Nanobody design against a HigA2-like protein from Nocardia

The binder covers a mostly helical face and an adjoining strand of the target, a HigA2-like helix-turn-helix domain-containing protein from Nocardia. Every structure and change in binding described here comes from computation, not measurement.

Target sequence: MSALDLKVRLQFATAIWDRISELELSGVEAAARLGCGSTEITRIKQQKVEGFSVSKLCEWAEKLRLDVDVVFTGPSTDAHAERRHA

Starting nanobody: QVQLVESGGGLVQPGGSLRLSCAASGSDISKRAMGWYRQAPGKQRELVAHISTLGITNYADSVKGRFTISRDNAKNTVYLQMNSLKPEDTAVYYCNEARYYLLLRARPRDGGGGSWGQGTQVTVSS

In silico complex, binder last:
Amino acid sequence: MSALDLKVRLQFATAIWDRISELELSGVEAAARLGCGSTEITRIKQQKVEGFSVSKLCEWAEKLRLDVDVVFTGPSTDAHAERRHA
Amino acid sequence: QVQLVESGGGLVQPGGSLRLSCAASGSDISKRAMGWYRQAPGKQRELVAHISTLGITNYADSVKGRFTISRDNAKNTVYLQMNSLKPEDTAVYYCNEARYYLLLRARPRDGGGGSWGQGTQVTVSS
Repeated sequence: MSALDLKVRLQFATAIWDRISELELSGVEAAARLGCGSTEITRIKQQKVEGFSVSKLCEWAEKLRLDVDVVFTGPSTDAHAERRHA
Repeated sequence: QVQLVESGGGLVQPGGSLRLSCAASGSDISKRAMGWYRQAPGKQRELVAHISTLGITNYADSVKGRFTISRDNAKNTVYLQMNSLKPEDTAVYYCNEARYYLLLRARPRDGGGGSWGQGTQVTVSS
């Protein structure tokens, strides 16, 4: 798993858990909402994401009515600054 | 009706420190992810620091190692400790619910976001 892949999954898990908290769902209620077991809810809370695809995390965000966009930062400003010196 | 009041800004010399406070009323922020944002004149508002409901933190690369976000749930308050301040940190600083997770933007479909406060001015100048 790439470092970027892991970072994305961790941020999804963080956003999902924050949404569960915002909605004040119990672990049982969250599991029912996501169509998963309590083990999966515990793993989301614990940031244990290796067993979850990004696709699965997207599905769970949708079930919590959370719109998620991927943010792209564009080319590095360090490359632009180096052109100034060249 | 969540109200967020930022304070603790001011004028400091480069290398100085400030601690910003964000006092919340009308909502229990222990149930909400919170963030500090800043906006310099002529620039877009940018996320500076984020803290999840579990205390997981993330920082913009430009402030990593110098700024620390924290919360005190008993006081319903979020803090930003800013050390080793640089002129580039000059901006109005705002707190809000954090909908911006560095690589992801997450937005409740049902409009569960808060409103912006007036912010607190931080000026780093000799």

Numbering is sequential along each chain, not by an antibody scheme. The binder's CDR3 loop pairs its backbone with target residues from Arg65 to Val71 and lays side chains around target Gln11. CDR1 and CDR2 sit near target Asp18 and Glu22. Each candidate is made from, and compared with, the working design, meaning the best so far.

1. Replacing leucine 54 with serine, arginine 107 with phenylalanine and aspartate 110 with threonine is expected to weaken the complex greatly. No reliable pose emerges. Plausibly the binder misses its Leu54 packing against target Trp17 and Lys45, and its Asp110 salt bridge to target Arg65.

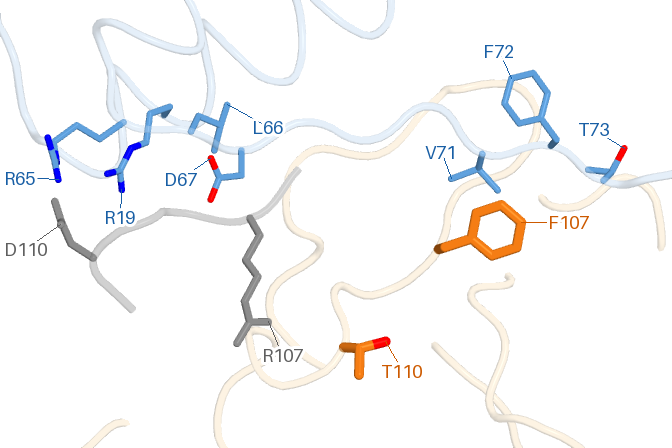
Arginine 107 to phenylalanine and aspartate 110 to threonine with target Arg65 and Asp67, with old side chains gray, new ones orange and target residues blue. The close-ups each come from a single predicted structure, whose polar contacts are dashed; a bond that most other predictions lack is treated as absent in the text.

2. Lysine 31 to arginine with arginine 99 to methionine improves predicted affinity, and both are kept. Binder Arg31 retains the backbone bond to target Glu22 and adds packing against Ser21 and Glu24. Binder Met99 trades a salt bridge with target Glu22 for contact with Ala15, Asp18, Arg19 and Leu66. That suggests nonpolar packing suits this spot, since even charged neighbours offer carbon surface, though neither replacement is tested alone.

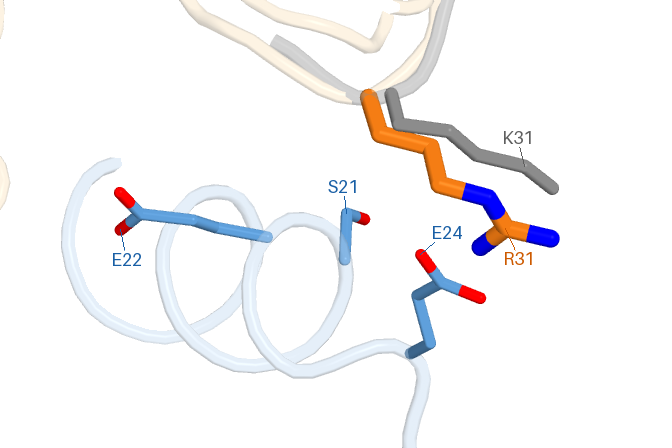
Lysine 31 to arginine, with target Ser21, Glu22 and Glu24.

3. Carrying leucine 103 to glutamine and aspartate 110 to glycine, the binder is predicted to bind far worse than the working design. Its Gln103 hydrogen-bonds to target Gln11 but loses leucine's packing there and on Lys7. Its Gly110 gives up salt bridges to target Arg19 and Arg65, and binder positions 31 and 99 also lose contacts. The new hydrogen bond apparently cannot compensate.

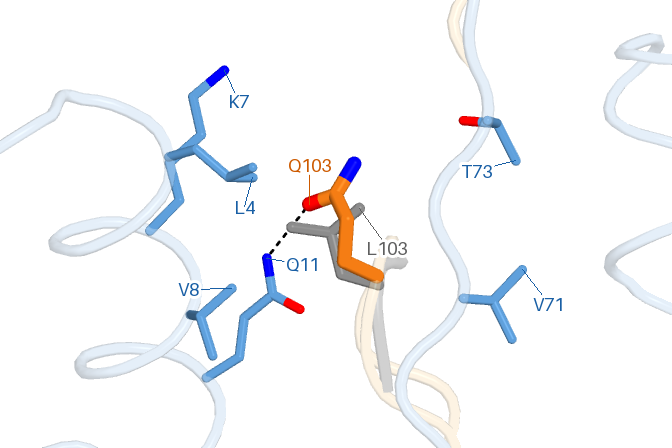
Leucine 103 to glutamine, with target Lys7, Gln11 and Val71.

4. Tyrosine 101 to phenylalanine, leucine 102 to arginine, leucine 103 to valine and leucine 104 to phenylalanine are expected to destabilize the complex severely. The candidate cannot be placed with confidence. Binder position 101 loses the hydroxyl that can bond to target Asp18, and a ring at 104 may not fit where leucine meets target Phe12, Val68 and Val70.

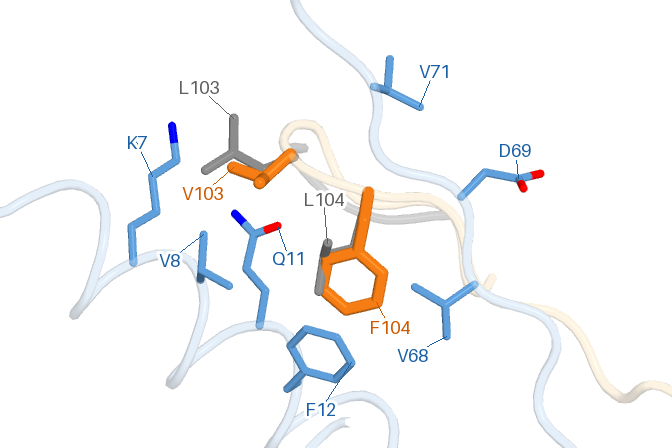
Leucine 103 to valine and leucine 104 to phenylalanine, with target Gln11, Phe12 and Val68.

5. Arginine 31 to methionine with proline 108 to serine sharply lowers predicted affinity. Binder Ser108 gains hydrogen bonds to target Arg19 and Glu22, but binder Met31 no longer rests on target Glu24, and the binder's Met99, Leu104 and Ala106 all lose contacts. Such scattered losses hint that the rigid proline helps shape CDR3.

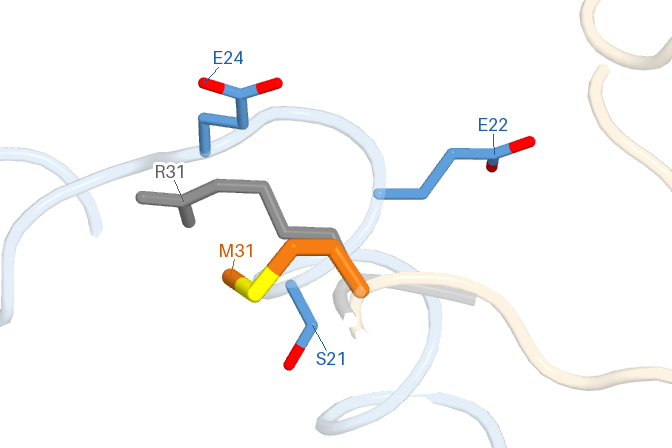
Arginine 31 to methionine, with target Ser21, Glu22 and Glu24.

6. With arginine 31 to leucine and methionine 99 to arginine, the binder is modelled as binding much worse. Its Leu31 touches target Glu24 but loses the backbone bond to Glu22. Its Arg99 finds no stable partner, and CDR3's hold on target Gln11 loosens. Losing the methionine's packing is a likely contributor.

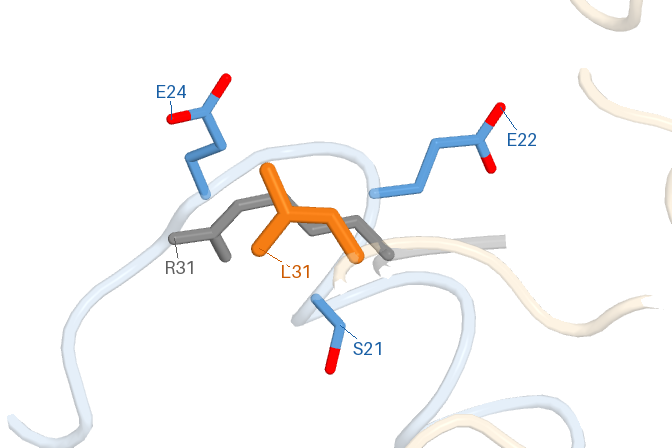
Arginine 31 to leucine, with target Ser21, Glu22 and Glu24.

7. Leucine 103 to phenylalanine and glycine 114 to leucine are expected to strengthen the complex, and both carry forward. Binder Phe103 preserves leucine's contacts and also reaches target Leu4. Binder Leu114 makes no lasting contact, so the larger hydrophobic surface at 103 is the likelier explanation.

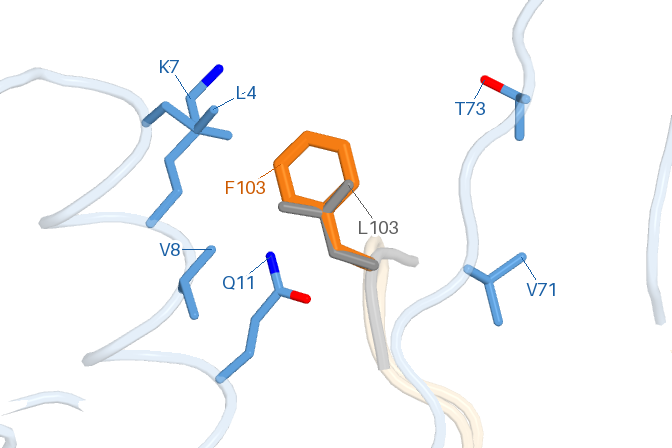
Leucine 103 to phenylalanine, with target Leu4, Lys7 and Gln11.

8. Serine 52 to threonine with methionine 99 to lysine greatly weakens predicted affinity. Binder Thr52 settles against target Thr14, while binder Lys99 exchanges packing on target Asp18 and Leu66 for a salt bridge to Glu22. Again, packing at 99 seems worth more than a complementary charge.

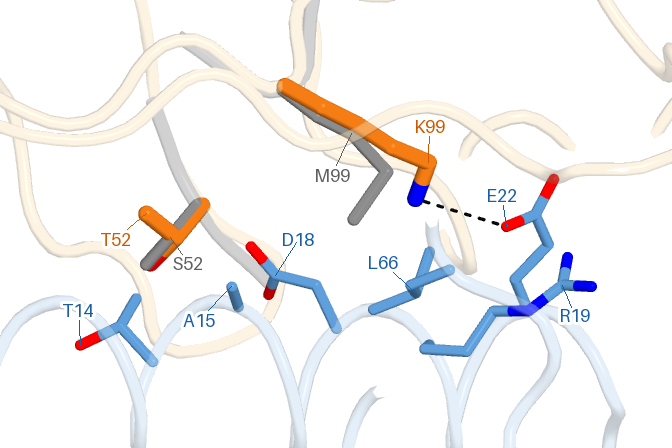
Serine 52 to threonine and methionine 99 to lysine, with target Thr14, Asp18 and Glu22.

9. Carrying arginine 31 to lysine, tyrosine 101 to serine, aspartate 110 to glycine and glycine 112 to aspartate, the binder is predicted to bind far worse. Its pose is uncertain, but serine is probably too small to cover target Gln11, Thr14 and Ala15 as tyrosine does, and glycine cannot keep the salt bridge to target Arg19.

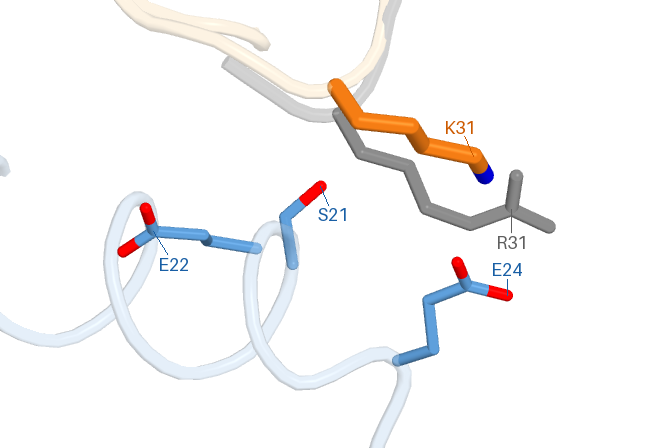
Arginine 31 to lysine, with target Ser21, Glu22 and Glu24.

10. Serine 52 to tryptophan and arginine 109 to histidine are expected to weaken the complex greatly. No trustworthy pose results. Tryptophan may crowd target Thr14 and Asp18, which serine only grazes, and the shorter, mostly neutral histidine is unlikely to maintain arginine's salt bridges to target Glu62 and Asp67.

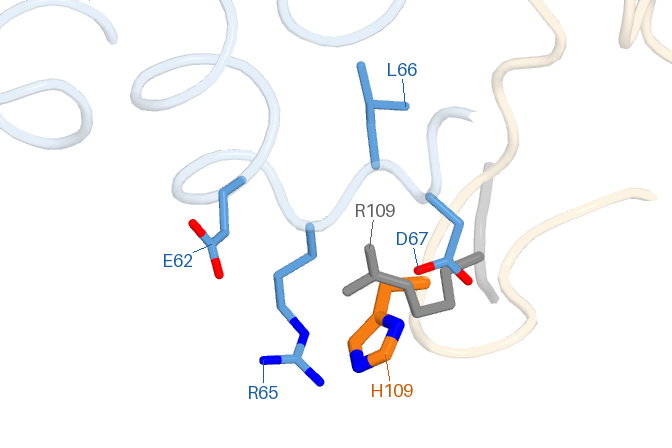
Arginine 109 to histidine, with target Glu62, Arg65 and Asp67.

11. Arginine 31 to leucine, leucine 102 to asparagine and phenylalanine 103 to leucine raise predicted affinity, giving a new working design. Binder Leu31 makes backbone hydrogen bonds with target Ser21 and Glu22, binder Asn102 bonds to target Lys7, and binder Tyr101 gains a backbone bond to target Gln11. These may outweigh the lost contact with target Leu4. Since Leu31 also appears in candidate 6, that setback points more toward binder Arg99.

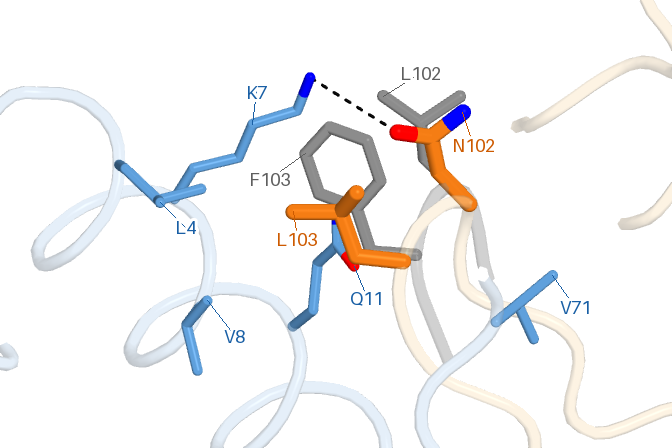
Leucine 102 to asparagine and phenylalanine 103 to leucine, with target Leu4, Lys7 and Gln11.

12. With serine 52 to lysine, arginine 105 to asparagine and aspartate 110 to glutamate, modelled binding is much worse. Without a dependable pose, the cause is unclear. Binder Arg105 holds target Asp69 through backbone alone and glutamate preserves the charge at 110, so side-chain length at 52 or 110 may matter.

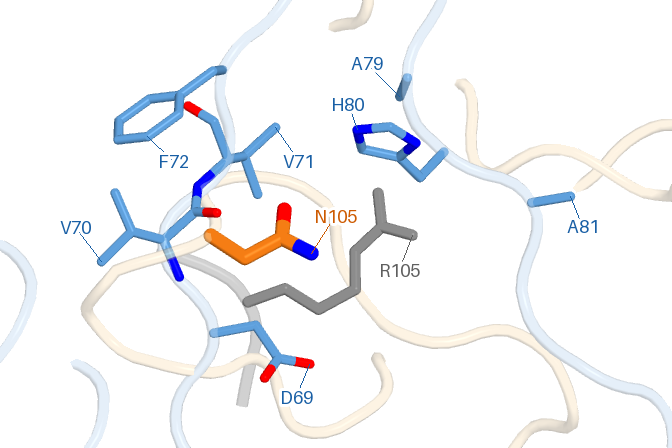
Arginine 105 to asparagine, with target Asp69, Val70 and Val71.

13. Tyrosine 101 to glycine, asparagine 102 to histidine and arginine 107 to lysine are expected to leave the complex far weaker. Binder Lys107 keeps the backbone pairing with target Asp67, but binder His102 loses the bond to target Lys7. Binder Gly101 merely brushes target Gln11, and losing tyrosine's broad packing and hydrogen bonds is probably the main cost.

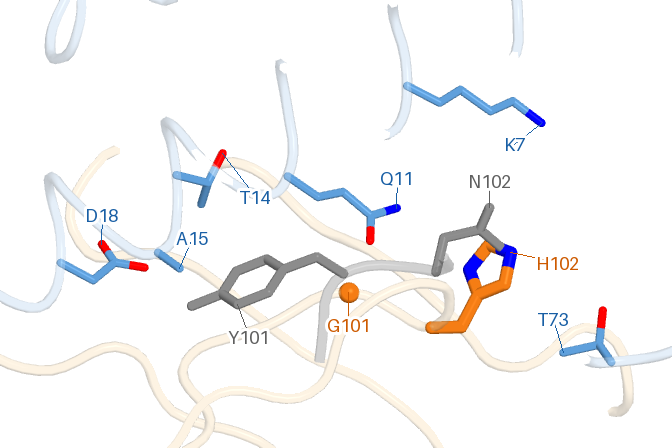
Tyrosine 101 to glycine and asparagine 102 to histidine, with target Lys7, Gln11 and Asp18.

14. Serine 52 to asparagine, leucine 103 to tyrosine, proline 108 to leucine and aspartate 110 to phenylalanine cut predicted affinity steeply. The new contacts cannot be read reliably. Removing both the loop's proline and the acid that pairs with target Arg19 and Arg65 could account for the drop.

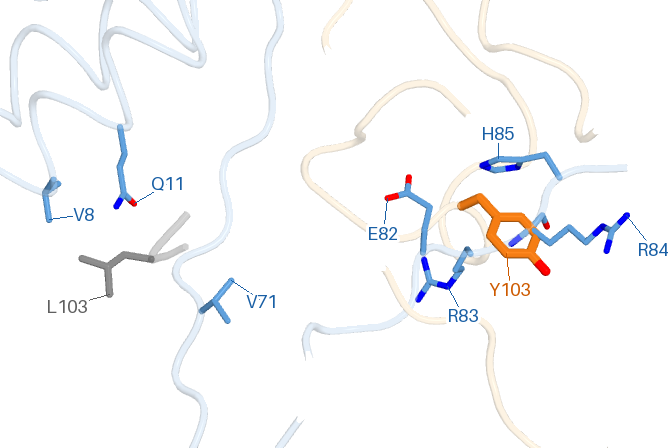
Leucine 103 to tyrosine, with target Val8, Gln11 and Val71.

15. Carrying alanine 33 to proline, asparagine 102 to glycine, leucine 103 to phenylalanine and glycine 113 to tyrosine, the binder is predicted to bind better and becomes the working design. Its Pro33 rests on target Asp18 as alanine does, and its Tyr113 has no steady partner. Its Gly102 gives up the bond to target Lys7, but its Phe103 adds packing against target Leu4, Val8 and Phe72. Glycine's flexibility may help the neighbouring ring settle in.

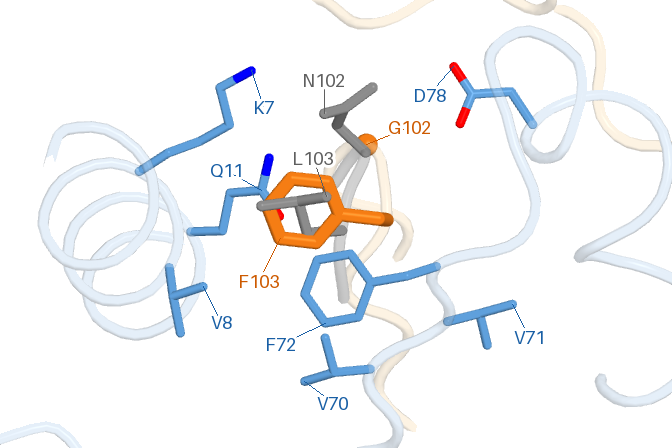
Asparagine 102 to glycine and leucine 103 to phenylalanine, with target Lys7, Val8 and Phe72.

16. Leucine 104 to asparagine, arginine 107 to tyrosine and arginine 109 to tyrosine are expected to weaken the complex severely. No convincing pose is found. The tyrosines cannot reproduce the arginines' salt bridges to target Glu62, Asp67 and Asp69, and polar asparagine likely suits target Phe12 and Val68 poorly.

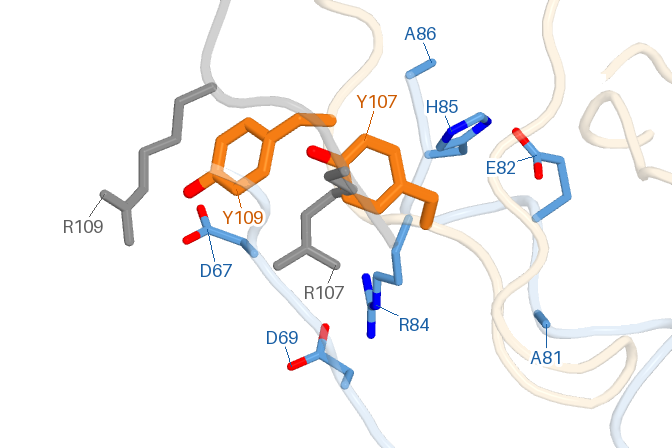
Arginines 107 and 109 to tyrosine, with target Asp67 and Asp69.

17. Tyrosine 101 to lysine, glycine 102 to serine, phenylalanine 103 to tyrosine and proline 108 to arginine greatly reduce predicted affinity. The pose is unresolved. The binder loses its ring at 101, and may be pushing a hydroxyl toward target Val8 and Phe72 and a charge toward target Leu66.

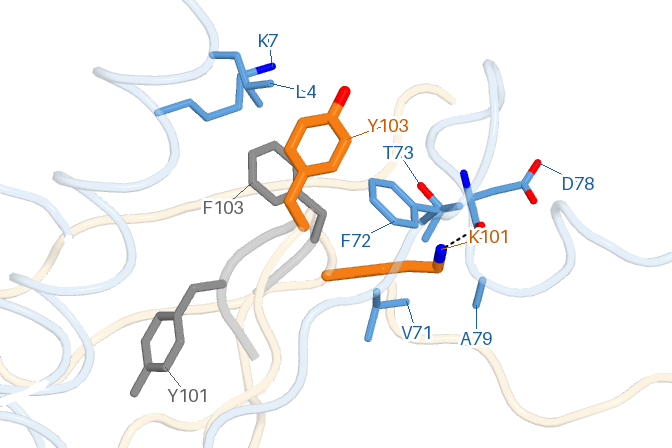
Tyrosine 101 to lysine and phenylalanine 103 to tyrosine, with target Leu4, Lys7 and Phe72.

18. With proline 33 to isoleucine, leucine 54 to lysine, tyrosine 101 to isoleucine and leucine 104 to serine, computed binding is far worse. Lacking a credible pose, one can only infer that packing around target Gln11 and Phe12 suffers, and that binder Lys54 may repel target Lys45.

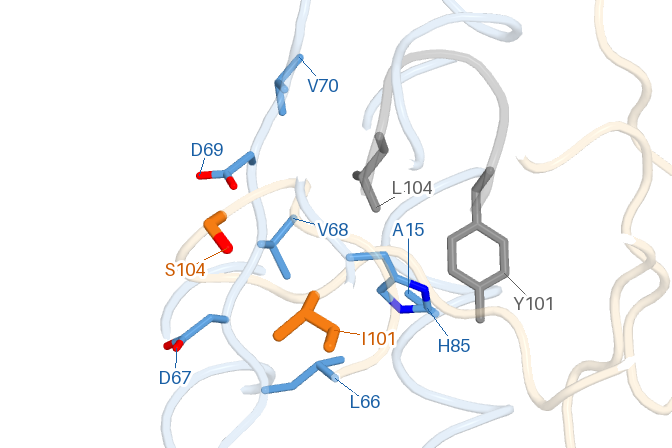
Tyrosine 101 to isoleucine and leucine 104 to serine, with target Ala15, Val68 and Val70.

The best design overall is candidate 15, which has a confidently modelled interface and is predicted to bind far better than the start. It differs from the starting nanobody by Leu31, Pro33, Met99, Gly102, Phe103, Tyr113 and Leu114.

Final sequence: QVQLVESGGGLVQPGGSLRLSCAASGSDISLRPMGWYRQAPGKQRELVAHISTLGITNYADSVKGRFTISRDNAKNTVYLQMNSLKPEDTAVYYCNEAMYYGFLRARPRDGGYLSWGQGTQVTVSS

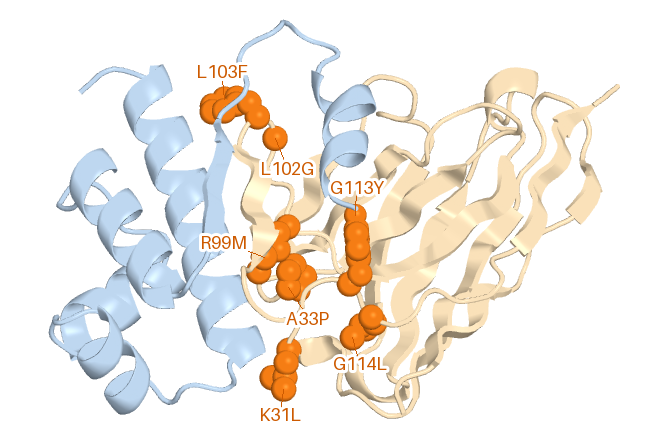
The whole final complex, target pale blue and binder pale orange, with side chains that differ from the start as orange spheres.

Because every candidate combines replacements, preferences at single positions are inferences. The predictions favor a CDR3 whose backbone at 103, 105, 107 and 109 pairs along the target strand while largely nonpolar side chains cover the neighbouring helix. On the binder, that means methionine at 99, tyrosine at 101 to pack and bond to target Asp18, and leucine at 104 against target Phe12 and Val68. Binder position 103 accepts leucine or phenylalanine, with the ring reaching more of the target.

Further along the loop, the predictions favor proline at 108, arginines at 107 and 109 facing the target's acidic residues, and aspartate at 110 facing target Arg19 and Arg65. Binder positions 31 and 102 tolerate quite different side chains. The changes to avoid, all seen only in candidates predicted to be much weaker, are enlarging binder Ser52, making Leu54 polar, returning a positive charge to 99, putting a polar group at 103, and replacing Tyr101, Leu104, Pro108, Arg109 or Asp110.